The target is a bacterial MOSC domain-containing protein.

Target sequence: MNGIVKDILLAEKAGNALFSQHTAELHAGKGIVGDRYYLSQGTFSQTLKELPDFEVTLIEQEQIDKFNSTTGLTYSGADFRRNLVTKNININELVGKDFFVGKVKLRGIRLCEPCAHLSAMIGVQVLEHMVHKAGLRAQIIVGGEIHISDLITG

Starting minibinder sequence: MTEAERIGNNYYKLSEAKYLLSLREKTGDEKFDEALKELVDEFKRTEPDDASSEESREVIRRFAAL

All structures here, and the effect of every mutation, are computed predictions rather than measurements.

Could E5A and S15D cost the binder some of its grip on the target?

Result: Yes, the predicted grip loosens greatly, so the starting sequence remains the working design. The binder's Glu5 originally rests against target Leu127, while its Ser15 hydrogen-bonds to target Arg110 and the backbone of Leu111. Aspartate cannot donate a hydrogen bond as serine does, which may matter here, but the mutant has no reliable placement and either mutation could be responsible.

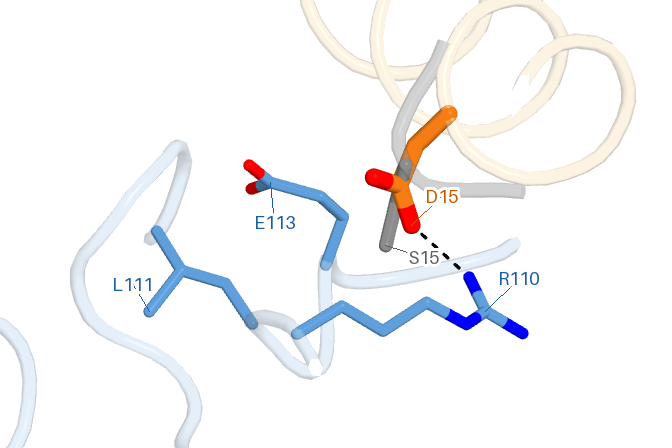
S15D is shown with target Arg110, Leu111 and Glu113, the old side chain in gray, the new in orange and the target's residues in blue. Throughout, dashed lines are the polar contacts of just the one model drawn; some don't hold up in repeat predictions, and the text doesn't count them.

How would E5K and K31R change the binder's engagement with the target?

Result: They sharply weaken predicted engagement and are dropped. E5K reverses a charge beside target Leu127, and K31R puts a broader positive group in the binder loop that meets target Leu48. With no dependable bound structure, the cause is unclear.

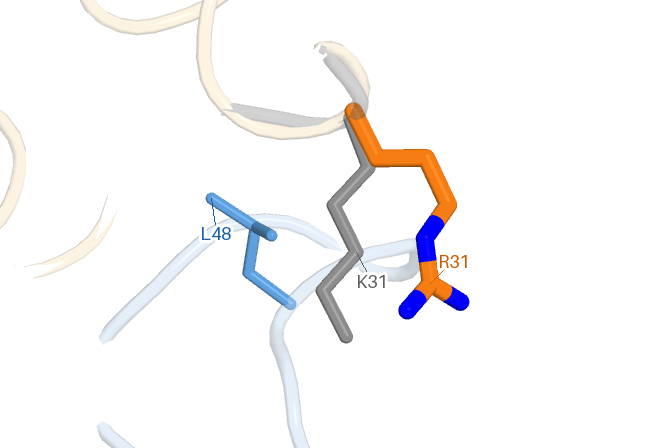
K31R is shown near target Leu48, with the mutant overlaid on the earlier pose.

Would G8A make the binder better?

Result: Probably, yes: predicted binding improves, and G8A enters the working design. Gly8, in the binder's first helix, only grazes target Pro114 and Leu127, whereas alanine settles against Leu127. The added methyl plausibly fills a small hydrophobic gap and steadies the helix. The gain comes despite a lost hydrogen bond between binder Glu55 and target His132.

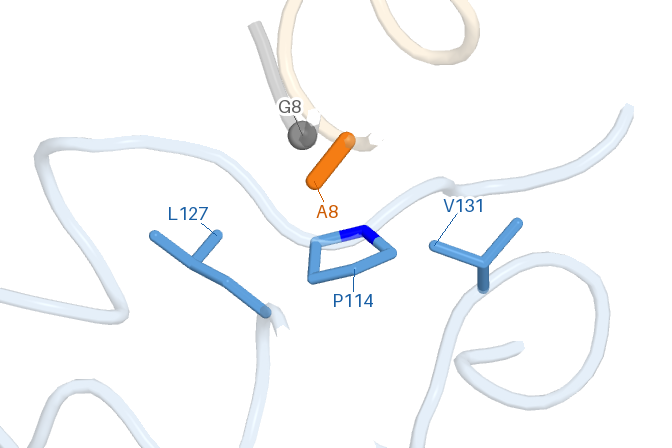
G8A is shown with target Pro114, Leu127 and Val131.

Do E3L, A8G and Y12A together help, hurt or make no difference?

Result: They hurt badly in the prediction and are discarded. Binder Glu3 has no lasting target contact, but A8G removes the methyl against target Leu127, and Y12A removes the ring lying on target Glu113 and Cys115. The mutant cannot be placed with confidence. Undoing G8A probably contributes, though its share is unknown.

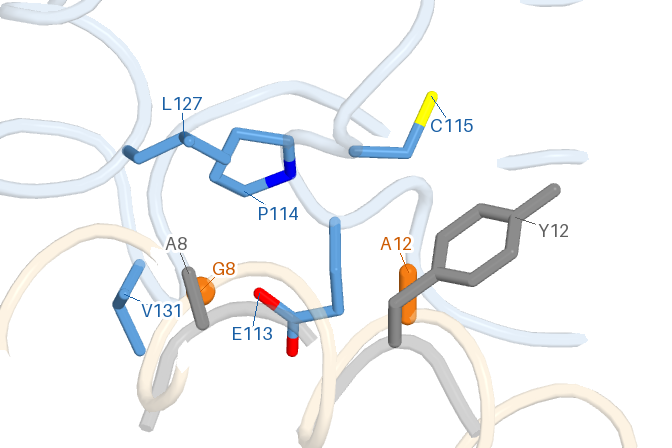
Y12A and A8G are shown with target Glu113, Pro114, Cys115 and Leu127.

Should I worry that Y12G, E16L and E54P might wreck binding?

Result: No, they are predicted to enhance it, and all three are kept. Binder Leu16 leans on target Arg110, which glutamate only brushed; leucine may suit the hydrocarbon stretch of that side chain. Binder Gly12 gives up the tyrosine's packing and just skims target Arg110 and Glu113, while position 54 stays off the interface.

The binder also shifts. Its Ala4 now meets target Ser119 and Gly123, its Glu5 moves from target Leu127 to Ala116, and its Ala8 eases away from Leu127. Losing the bulky ring may permit this reseating, but no single mutation can be credited.

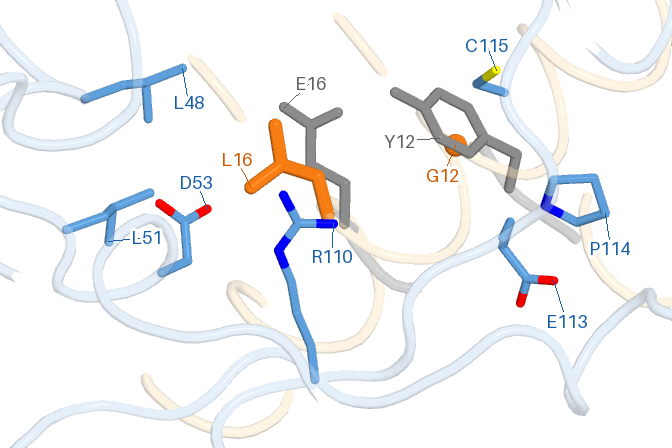
E16L and Y12G are shown with target residues including Leu51, Arg110, Glu113 and Cys115.

Could E55G loosen the binder's hold on the target?

Result: Yes, the modelled hold loosens, so Glu55 stays. In the working design, this residue of the binder's third helix once again hydrogen-bonds to target His132, and glycine makes no lasting contact in its place. The missing bond is a likely cause, perhaps along with glycine's poor support for a helix.

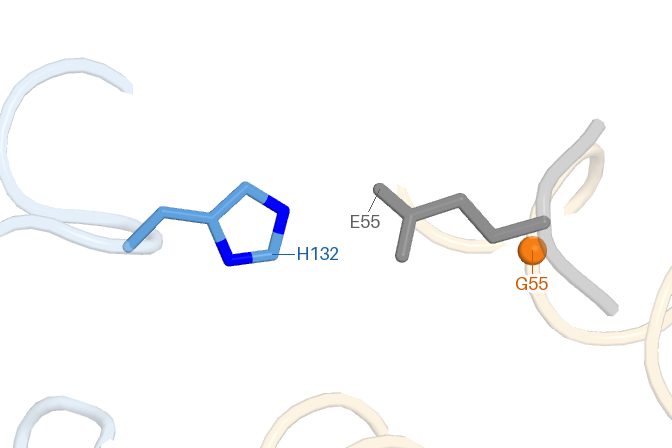
E55G is shown with target His132.

What would L16I, K31L and F32Q do to engagement with the target?

Result: They weaken computed engagement severely and are not kept. Beforehand, binder Lys31 touches target Thr47 and forms a salt bridge with Glu50, while binder Phe32 covers target Thr47, Leu48 and Leu51. Leucine cannot make that bridge, glutamine is a polar substitute for the ring, and isoleucine changes the shape offered to target Arg110. Any of these could matter, and no trustworthy pose emerges.

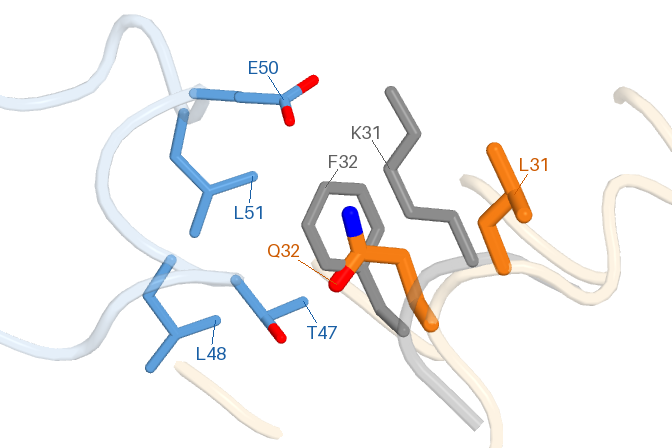
F32Q and K31L are overlaid on the earlier pose beside target Thr47, Leu48, Glu50 and Leu51.

Would Y11D, G12S and K31L improve the binder?

Result: Probably not; the prediction looks far worse, and the working design stands. Binder Tyr11 lies against target Glu113, Val131 and His132, so aspartate would both remove a broad ring and bring negative charge near Glu113. K31L again forfeits the bridge to target Glu50, and G12S adds a side chain near target Arg110. The mutant's placement is too uncertain to favor one explanation.

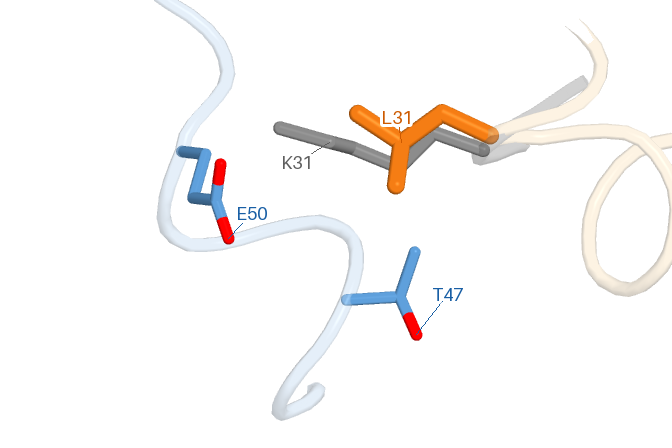
K31L is overlaid on the earlier pose beside target Thr47 and Glu50.

How does A8M rate: helpful, harmful or neutral?

Result: It is predicted to be very harmful, so Ala8 remains. The binder's alanine sits lightly among target Pro114, Cys115, Ala116, Ser119 and Leu127, whereas methionine presses on Pro114, Ser119, Leu127 and Val131. That fuller contact does not itself explain the loss. Possibly the long side chain keeps the helix from seating well.

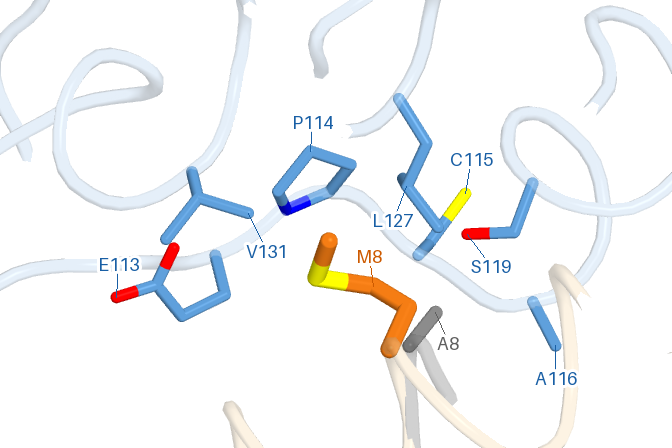
A8M is shown with target residues including Pro114, Ser119, Leu127 and Val131.

Is there reason to fear that A8V spoils binding?

Result: Yes, binding is predicted to worsen greatly, and the mutation is rejected. Alanine's light contacts around target Pro114 and Leu127 give way to an uncertain pose. Valine is branched and less comfortable in a helix. Taken with glycine and methionine, it suggests that binder position 8 has room for a methyl and little more.

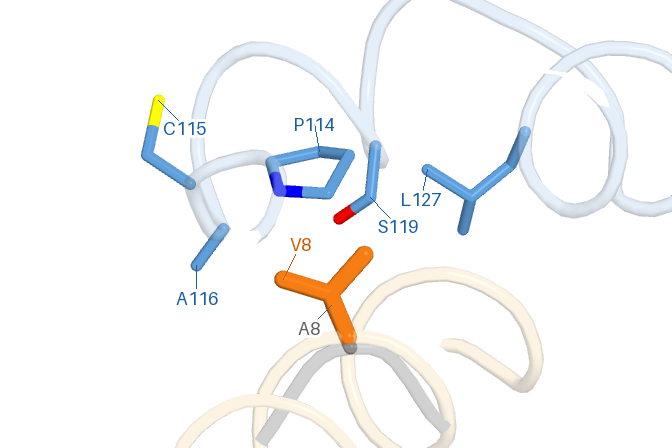
A8V is shown with target Pro114, Cys115, Ala116, Ser119 and Leu127.

Might I7K, Y11F and F32Y cost the binder some grip?

Result: Yes, much of the predicted grip goes, and this mutant is set aside. I7K puts a charge where binder Ile7 meets the hydrophobic target Leu127. Y11F strips the hydroxyl from the ring beside target Glu113 and His132, and F32Y adds one to the ring over target Leu48. No convincing complex forms in the prediction, and this mutant alone cannot separate their effects.

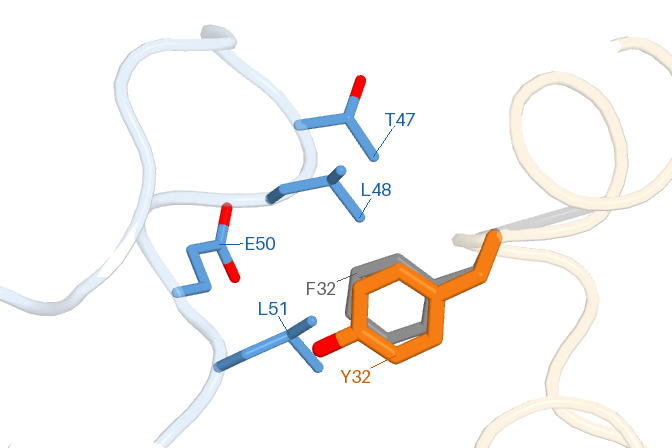
F32Y is overlaid on the earlier pose beside target Thr47, Leu48, Glu50 and Leu51.

How would F32Y paired with S53A alter engagement?

Result: The pair strengthens predicted engagement and joins the working design. Binder Tyr32 keeps phenylalanine's contacts with target Thr47, Leu48 and Leu51, and binder Leu20 now reaches Leu48 too. Position 53 has no persistent target contact either way, though alanine may stabilize the binder's third helix, so the credit cannot be assigned. Since Tyr32 is tolerated here, I7K, Y11F or both probably caused the previous loss.

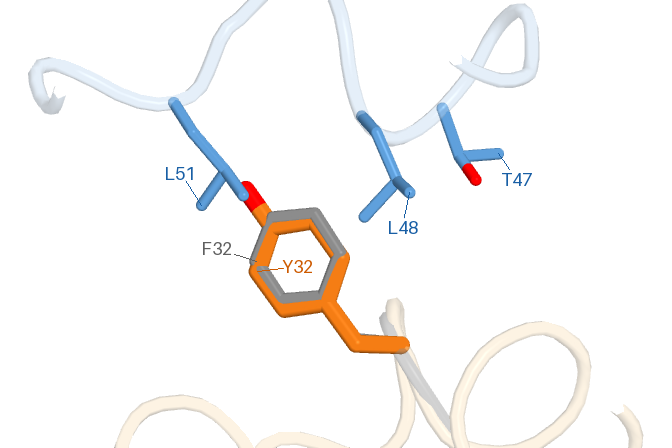
F32Y is shown with target Thr47, Leu48 and Leu51.

Would the binder be better with A8W, Y19M and A35M?

Result: Probably not; predicted binding is far worse, and none is kept. Tryptophan likely overfills binder position 8, where even valine fares badly. Y19M also removes a ring from target Ile109 and Arg110, and A35M enlarges a small residue facing target Leu48. Without a reliable pose, crowding remains an inference.

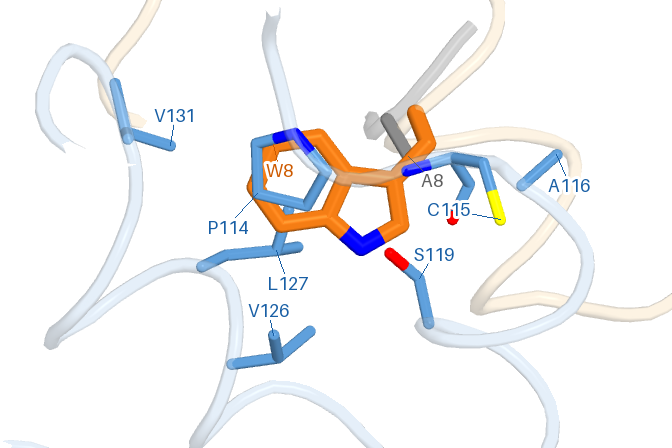
A8W is overlaid on the earlier pose among target residues including Pro114, Ser119, Leu127 and Val131.

Are L23I and D49N a help, a hindrance or neutral?

Result: They are about neutral in the prediction and are not carried forward. Neither binder position is in sustained contact with the target, in the working design or the mutant, which probably explains why these modest substitutions are tolerated.

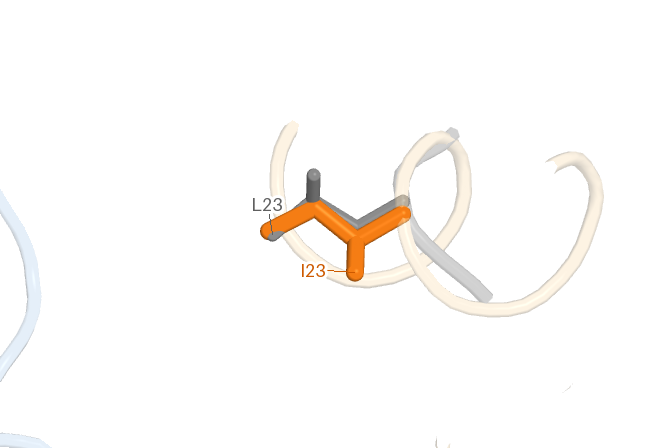
L23I is shown, with no target residue near enough to draw.

I'm worried S56A might wreck binding. Should I be?

Result: No, it seems to leave predicted binding alone, and the working design keeps Ser56. Neither serine nor alanine at this spot in the third helix engages the target. Binder Leu20 loses its contact with target Leu48, suggesting that this particular contact is not decisive.

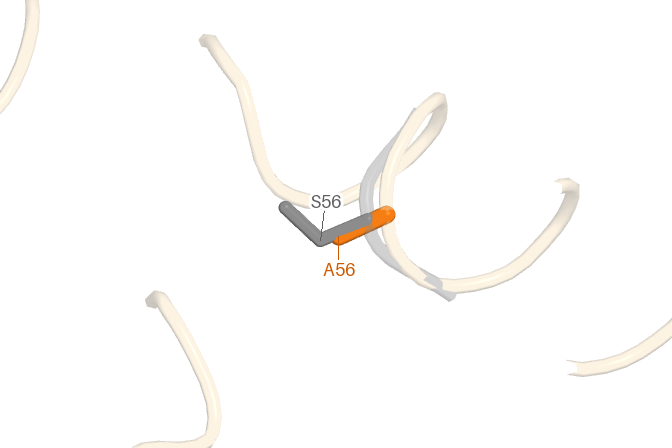
S56A is shown, with no target residue close enough to appear.

Could L16M, Y32Q and E55M weaken the binder's grip?

Result: Yes, the computed grip slackens greatly, and all three are dropped. Binder Met16 keeps target Arg110 and adds Leu51, but binder Gln32 merely brushes target Thr47, abandoning both leucines. Binder Met55 touches target His132 without the hydrogen bond.

Elsewhere, binder Tyr11 loses target His132 and binder Ala35 loses target Leu48. New contacts from binder Glu3 and Ile7 to target Val124, and from binder Ala8 to target Leu127, do not compensate. The lost ring and hydrogen bond are both plausible causes.

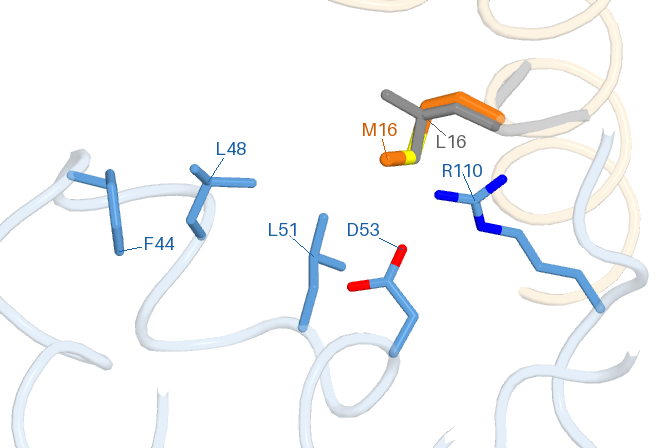
L16M is shown with target Phe44, Leu48, Leu51, Asp53 and Arg110.

How would engagement respond to N9Y and Y19A?

Result: It is predicted to weaken drastically, so neither is adopted. N9Y puts a large ring where binder Asn9 only skims target Ala116, while Y19A removes the ring resting on target Ile109 and Arg110. The mutant has no credible placement. Both mutants lacking Tyr19 fare badly, but each carries other mutations, so its importance is only suggested.

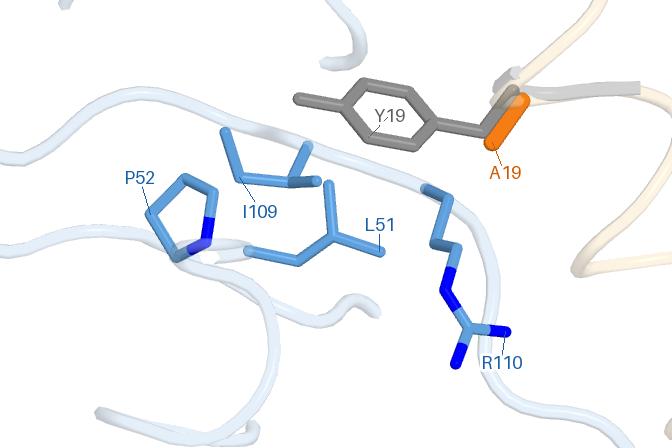
Y19A is overlaid on the earlier pose beside target Leu51, Pro52, Ile109 and Arg110.

Which design comes out best overall?

It is the working design carrying G8A, Y12G, E16L, F32Y, S53A and E54P. It is predicted to bind far better than the start, and its interface is modelled with confidence.

Final sequence: MTEAERIANNYGKLSLAKYLLSLREKTGDEKYDEALKELVDEFKRTEPDDASAPESREVIRRFAAL

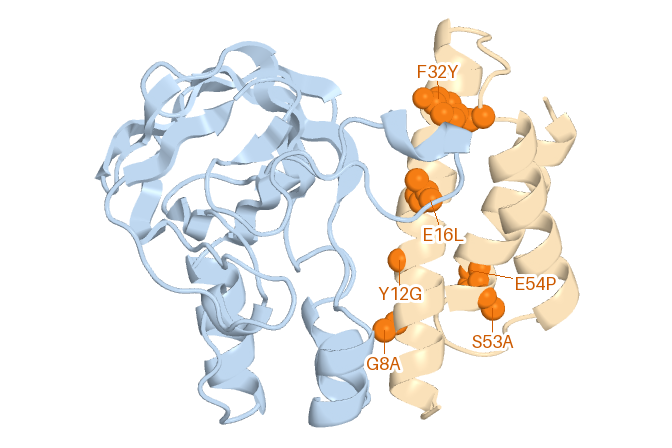
The final complex is shown with the target in pale blue, the binder in pale orange and side chains that differ from the start as orange spheres.

What does this target want from a binder?

The predictions favor a first helix with small residues where it runs close to the target. Binder Ala4 meets target Ser119, Gly123 and Val124, and at binder position 8 alanine does better than glycine, valine or methionine. Gly12 and Leu16, the latter against target Arg110, are favored as part of a group of mutations.

Along that helix, the best model places binder Glu5 against target Ala116 and Ala120, hydrophobic Ile7 on target Leu127, aromatic Tyr11 on target Glu113, Val131 and His132, and aromatic Tyr19 on target Ile109 and Arg110. The binder's small, polar Ser15 hydrogen-bonds to target Arg110 and the Leu111 backbone. None of these positions is tested alone.

Beyond it, the predictions favor an aromatic ring at binder position 32 over target Thr47, Leu48 and Leu51, supported by binder Leu20 and Ala35. Binder Lys31 supplies a positive partner for target Glu50, and binder Glu55 a hydrogen bond to target His132.

The clearest things to avoid are anything larger than alanine at binder position 8 and the loss of Glu55. Less directly, the predictions disfavor removing the binder's rings at 11, 19 and 32, or adding charge at 7 and 15. More contact does not by itself mean better predicted binding.